The surface this nanobody covers is mostly one face of a helix, with acidic side chains at one end and a small, largely nonpolar patch at the other. It belongs to nucleoside 2-deoxyribosyltransferase from Coccomyxa viridis. All structures here are computed, so every effect on binding is a prediction rather than a measurement.

Target: MQPHIYLAGPTCFLGNARELYDDLKARCLTLGMVALSPCDSCVTDDGSAADAQSIRSRNLDMIKQCDAVLADLRPFRGPSADCGTVYECGYASALNKPVIAYYVWQDITYRDKVLAGISQDGAAIENFGLFDNVMLAAGLDSTHETPEDAVQALATRFNTISVPQHE

Starting nanobody, numbered sequentially along its chain: QVQLVESGGGLVQAGGSLRLSCVVSGSISSNYIVGWYRQAPGKQRELVAAIDSEGNANYVDSVKGRFTISKDNAKKTVYLQMNSLKPEDTADYFCNLSEYGDYYSSVWGQGTQVTVSS

Folding the sequences together gives this model.
């Protein structure tokens, strides 16, 4: 059976969301994995939008049915990853499912990102050398700068990568 | 500058077969993926099959065993052989070329209609 991968991230908020999801699904499929995106079941037959609670329930059910989460953890509207994505990563971790992240740059710490945007809020800033808050960053199975590397890491984990064929 | 032209669509009875072609013009990087997608009326576009530059090919569950994606590097053509067609396969079929050279690029064809009658 092909592994099923849940695509987590702020992608659905982007103007080119469909194209980005199509690309990730194609990347996964060529490596023997079937990717699912949050948008796969957002629209009813008459084209109306689902309500927020229905969207949440379907996304959590999709994570339950998937074998892993592929998460876009770039800073989104601040120094941290998208909070909805972080929630989904935590949910998957609780289910003992691998969470592999991309758009993570290991040389840019959470502290670096906070100081670049906030100079005087008076709160202490965690300084573990991690790219994001400890509850997210310390629980990931691996992190990568690009989605291609993250997809390859998933394929390696599931042993779906085959010997390259000559053309 | 890369262009895709699909062909091979048409009307077919359930249980029949069609072969779609996606001809690629222009220069192609050594690292690419071609995907066949379909979109039925009132539905979202969905990926059905993909093949990479190394020839690795895979299918979503709904078409596995019935559809075969292949490529001919000399003709710069990617094929989708569709067998045992069902009315639910009725859709506009599109090919997409995604290239991962010095920069990412993605190009779509204009599509070809497949109609499967009962």
């Amino acid at each position: 059976m092909q592994p099923h991968i849940y695509l987590a991230g702020p992608t659905c908020f982007l103007g080119n969301a469909r194209e980005l999801y199509d690309d990730l699904k194609a990347r996964c499929l060529t490596l023997g994995m079937v990717a699912l995106s949050p948008c796969d079941s957002c629209v009813t037959d008459d084209g109306s939008a689902a309500d927020a609670q229905s969207i949440r329930s379907r996304n959590l059910d999709m994570i339950k049915q998937c074998d892993a989460v592929l998460a876009d953890l770039r800073p989104f509207r601040g120094p941290s990853a998208d909070c909805g994505t972080v929630y989904e990563c935590g949910y998957a971790s609780a289910l003992n499912k691998p969470v592999i992240a991309y758009y993570v740059w290991q040389d840019i710490t959470y502290r670096d990102k906070v100081l670049a945007g906030i100079s005087q809020d008076g709160a202490a800033i965690e300084n573990f050398g991690l790219f994001d808050n400890v509850m997210l960053a310390a629980g990931l199975d691996s992190t990568h700068e690009t989605p291609e590397d993250a997809v390859q890491a998933l394929a390696t984990r599931f042993n779906t990568i085959s010997v390259p064929q000559h053309e | 500058q890369v262009q895709l032209v699909e062909s091979g669509g048409g009307l077919v009875q359930a249980g029949g077969s069609l072969r779609l072609s996606c001809v690629v013009s222009g220069s192609i990087s050594s690292n690419y993926i071609v995907g066949w997608y379909r979109q039925a009326p009132g539905k979202q576009r969905e990926l059905v099959a993909a093949i990479d530059s190394e020839g690795n090919a895979n299918y979503v569950d709904s078409v596995k065993g019935r559809f075969t994606i292949s490529k001919d590097n000399a003709k710069k053509t990617v094929y989708l052989q569709m067998n045992s067609l069902k009315p639910e396969d009725t859709a506009d079929y599109f090919c997409n070329l995604s290239e991962y050279g010095d920069y990412y690029s993605s190009v779509w064809g204009q599509g070809t209609q497949v109609t499967v009658s009962s």

At the start, binder I33, L47, A50, D52 and N58 gather around target A26, L29 and T30. Binder Y37 and R45 meet target D22, while Y100 and Y104 of the CDR3 loop lie against target D23.

Q: What do I33R in CDR1 and G55N in CDR2 do?

A: Predicted binding is greatly reduced, and the model finds no reliable pose. I33 rests on target A26, R27 and T30, while G55 has no stable contact. A long, positive arginine may fit poorly beside target R27, though the pair cannot separate the causes.

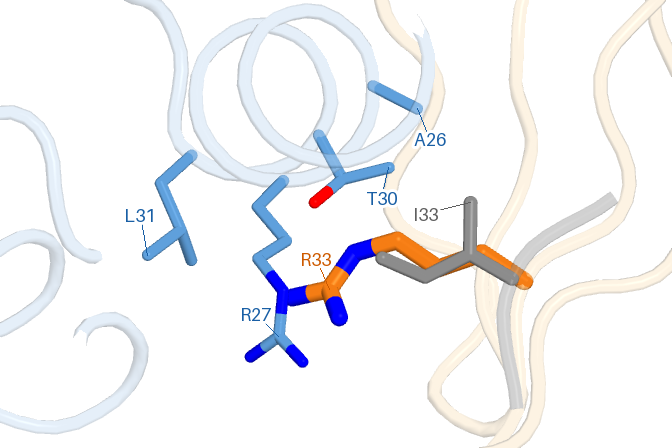
I33R is overlaid on the earlier pose, with the old side chain gray, the new one orange and target A26, R27, T30 and L31 blue. Throughout, dashed lines are the polar contacts of just the one model drawn; the description keeps to bonds found in a majority of the models.

Q: How about I51F and N58K, both in CDR2?

A: This mutant is far less likely to bind, by the model, and cannot be placed with confidence. I51 only grazes target T30, but N58 touches target L29 and hydrogen-bonds to its backbone. Lysine might lose that bond, or the bulky phenylalanine might distort the loop.

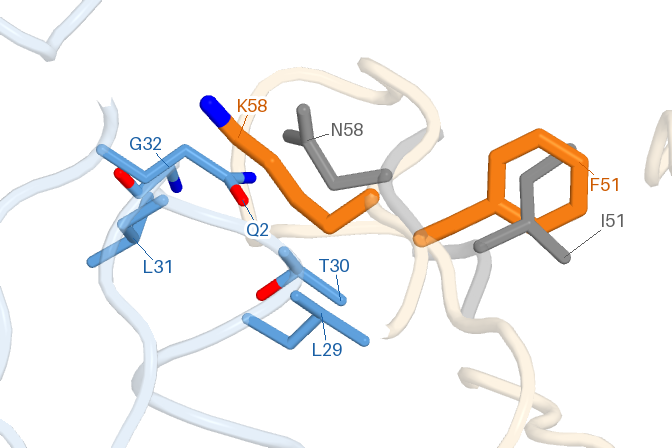
N58K and I51F are overlaid on the earlier pose near target Q2, L29 and T30.

Q: What follows from E99Q in CDR3?

A: Predicted affinity increases, and this mutant becomes the working design. Neither side chain holds a steady target contact, so contacts don't explain the gain. Removing a negative charge may help near an acidic surface.

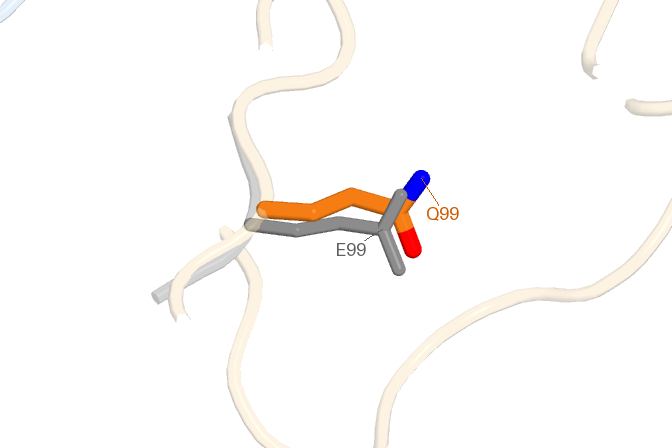
E99Q is shown with no target residue close enough to draw.

Q: What happens with I33G plus S106G in CDR3?

A: The pair is predicted to be very harmful, leaving no dependable pose. Glycine removes the side chain that covers target A26, R27 and T30, whereas S106 has no regular partner at this stage. Both glycines could also loosen their loops.

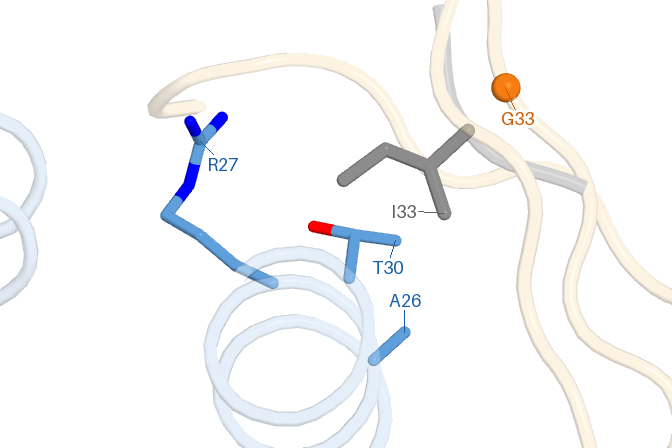
I33G appears beside target A26, R27 and T30.

Q: And I33E with D52L in CDR2?

A: Predicted affinity decreases sharply, again without a trustworthy pose. Both original residues lean on target T30. Glutamate may be costly to bury where isoleucine sits, and leucine may crowd the spot that aspartate occupies.

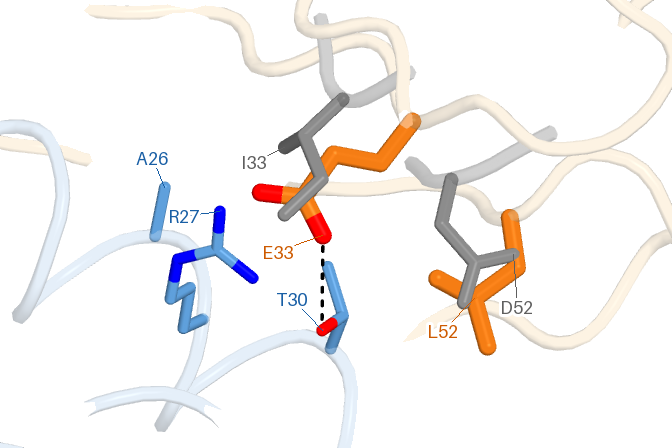
I33E and D52L are drawn with target A26, R27 and T30.

Q: What does I33L do alone?

A: Predicted binding is strongly reduced. Leucine reaches the same target residues, A26, R27 and T30, but binder N58 trades its hydrogen bond to the target L29 backbone for one to target Q2. Shape seems to matter here, since a change in branching alone alters contacts in another loop.

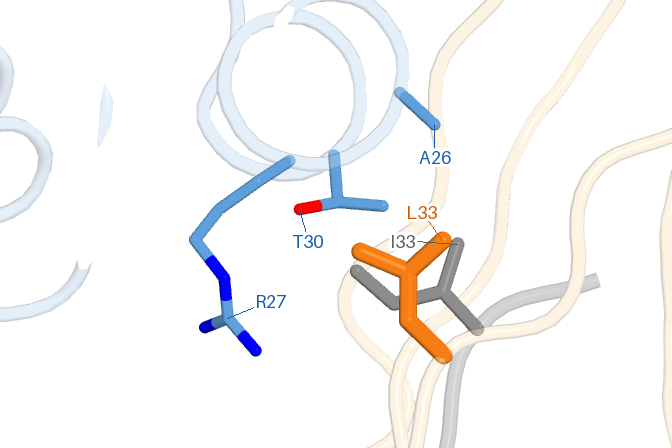
I33L faces target A26, R27 and T30.

Q: How does G55N fare alongside Y100S in CDR3?

A: Predicted binding is improved, and both substitutions are carried forward. Y100 lies against target D23 and R27 and hydrogen-bonds to D23, whereas the much smaller serine bonds to target R27 and E148. N55 makes no lasting contact.

The pose shifts too: binder Y37 and R45 let go of target D22, and binder D61 reaches target Q2. Removing the ring plausibly lets the nanobody settle differently, although neither substitution is tested alone.

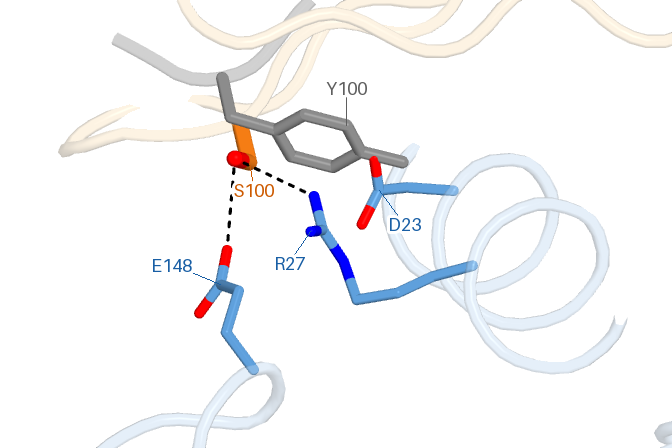
Y100S is shown with target D23, R27 and E148, the old binder overlaid on the new pose.

Q: What is the effect of D52S?

A: The model makes this mutant much less likely to bind. Either side chain just brushes target T30, so local contacts say little. Elsewhere, binder Y37 and R45 return to target D22, R45 nears the like-charged target R18, and binder D61 releases target Q2. That rearrangement may be the cost.

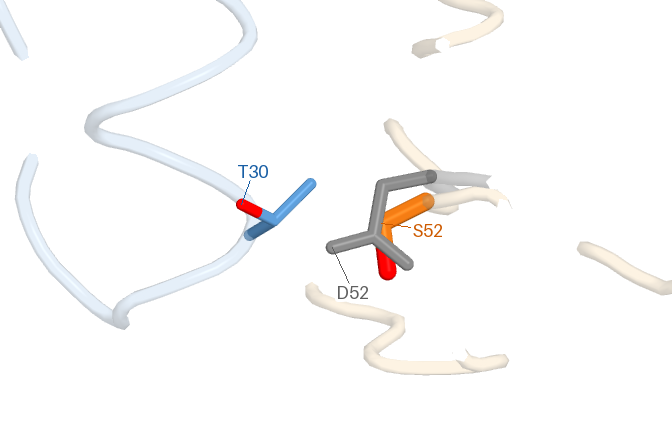
D52S sits next to target T30.

Q: What about D52T with E54D, also in CDR2?

A: Predicted binding is essentially unchanged, and the working design stays as it is. Threonine sits more fully against target T30 than aspartate does, perhaps through its methyl group, while position 54 has no steady contact either way. Binder W108 picks up target D22, with no clear net benefit.

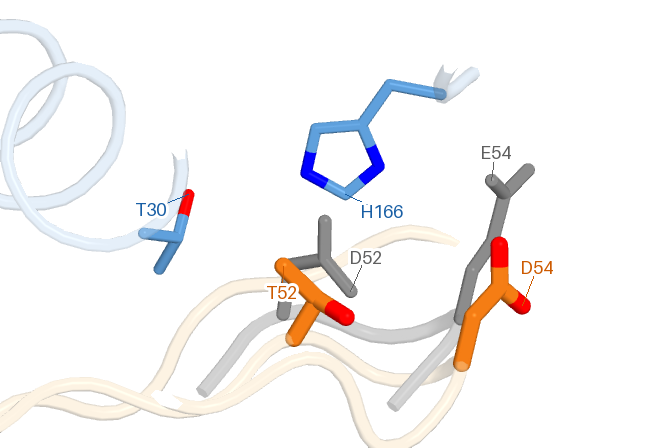
D52T and E54D appear with target T30 and H166.

Q: What comes of N56T in CDR2 and S98Y in CDR3?

A: Predicted affinity falls steeply, and no convincing pose emerges. N56 hardly meets target T30, but S98 nestles against target D23 and hydrogen-bonds to it. A tyrosine ring may be too large for that space.

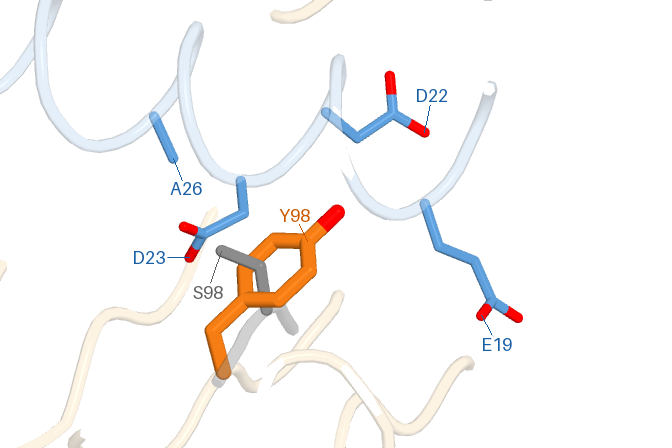
S98Y is drawn among target E19, D22, D23 and A26.

Q: How do I51V and the CDR3 substitution G101T perform?

A: Together they are predicted to be very harmful. Position 51 still skims target T30, and position 101 still lacks a stable partner. The effect looks indirect, perhaps through loop shape: despite some new contacts, binder D61 loses target Q2 and binder Y104 loses target E19.

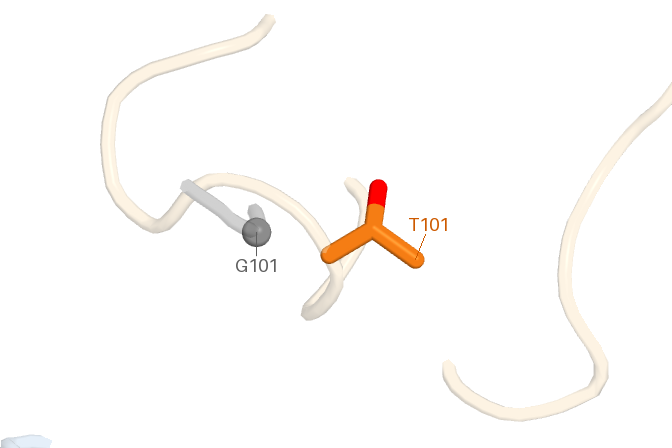
G101T is pictured with no target residue within drawing range.

Q: What happens when I33A is paired with S105R in CDR3?

A: This mutant is more likely to bind, by the model, and becomes the working design. Alanine keeps isoleucine's contact with target R27 but gives up A26, and binder W108 gains a hydrogen bond to target D22.

Like the serine before it, R105 only brushes target E19, though its positive charge may suit that acidic region. Either substitution could supply the gain, and the pose has shifted since position 33 was last changed.

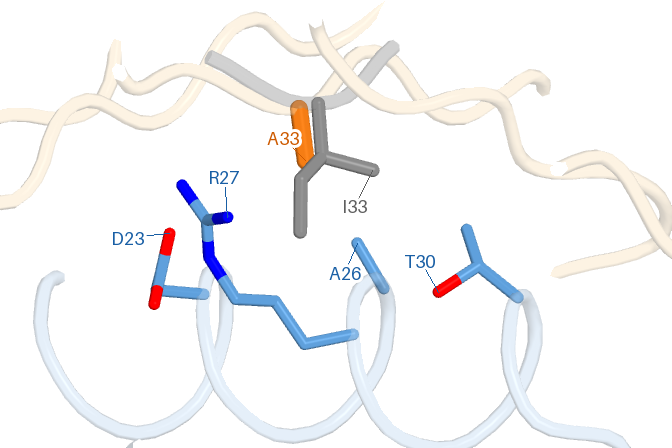
I33A is seen against target D23, A26, R27 and T30.

Q: What do N58H and the CDR3 substitution Y103S bring?

A: Predicted binding is reduced. N58 now rests on target T30, and histidine extends that to L29 and G32, while binder position 103 has no consistent contact before or after. The contacts don't account for the decline.

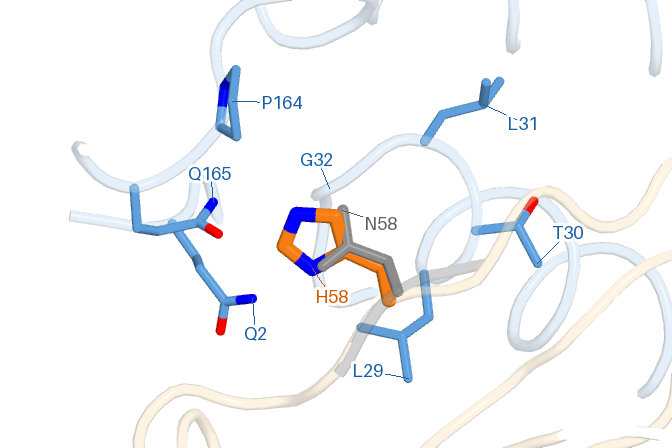
N58H is shown near target L29, T30 and G32.

Q: How does S106P play out?

A: Predicted affinity decreases greatly, and the pose becomes uncertain. In the working design, S106 touches target E19 and D22 and hydrogen-bonds to D22. Proline has neither a hydroxyl nor a backbone NH to donate, and its ring could also bend the loop.

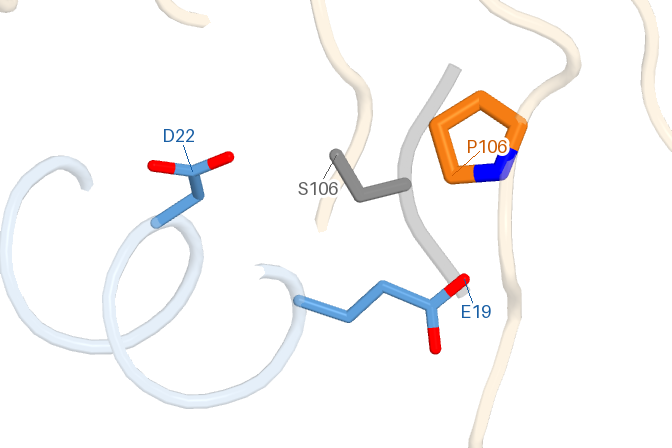
S106P lies beside target E19 and D22.

Q: What about N31R in CDR1 with N96Y in CDR3?

A: The model rates binding as far less likely. Binder N31 hydrogen-bonds to target R27 through both backbone and side chain, whereas arginine scarcely reaches it, possibly repelled by the like charge. Tyrosine turns N96's glancing contact with target D22 into packing on D22 and D23, but binder D61 loses target Q2.

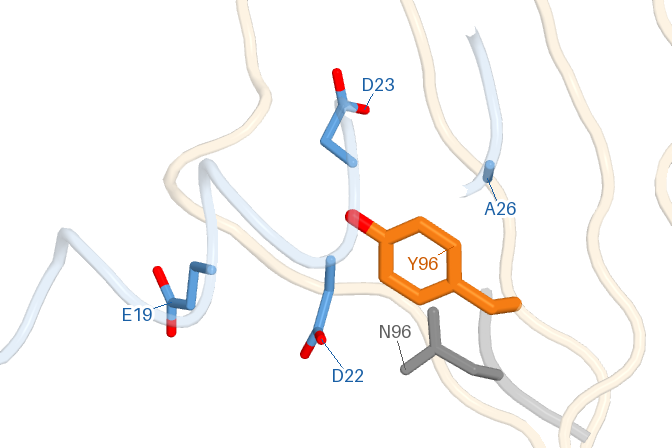
N96Y appears with target E19, D22, D23 and A26.

Q: What results from N56Q and S106T?

A: The pair is predicted to be harmful. Position 56 stays marginal, with glutamine grazing target L31 as well as T30. T106 keeps target E19 but loses serine's hydrogen bond to target D22, and binder W108 loses its bond there too. Threonine's extra methyl may disturb the fit.

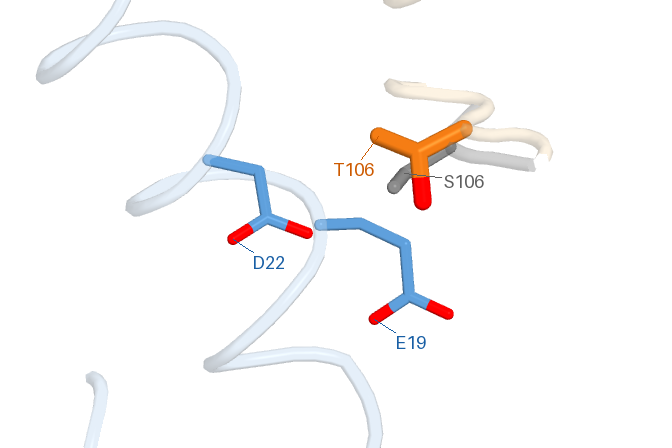
S106T is drawn next to target E19 and D22.

The best design overall carries I33A, G55N, E99Q, Y100S and S105R. Its predicted binding is greatly improved over the start, and its interface is modelled with confidence.

Final nanobody: QVQLVESGGGLVQAGGSLRLSCVVSGSISSNYAVGWYRQAPGKQRELVAAIDSENNANYVDSVKGRFTISKDNAKKTVYLQMNSLKPEDTADYFCNLSQSGDYYRSVWGQGTQVTVSS

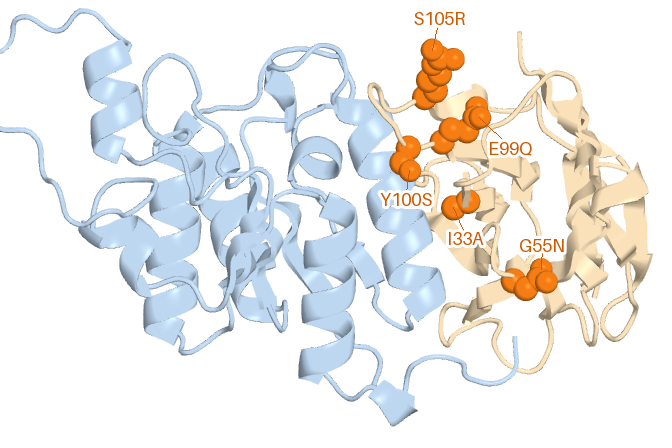
The whole final complex shows the target in pale blue and the binder in pale orange, with side chains that differ from the start as orange spheres.

At the acidic end of the target helix, the predictions favor small hydrogen-bond donors: binder S98 for target D23 and binder S106 for target D22. Two binder aromatics support them, W108 on target D22 and Y104 across target E19, L20 and D23. A less negative CDR3 also appears to help.

Around target R27 and E148, the favored binder residues are compact: N31 bonds to R27, A33 rests against it and S100 bonds to E148. Target L29 takes nonpolar cover from binder L47, A50 and V60, while the backbones of binder Y59 and D61 hold target Q2.

The predictions argue against leucine at binder position 33, serine at 52 and proline at 106. With less certainty, because they come in pairs, they also disfavor charge or glycine at 33, arginine at 31, larger residues at 58, tyrosine at 96 or 98, and threonine at 106. Touching more of the target does not by itself raise predicted affinity.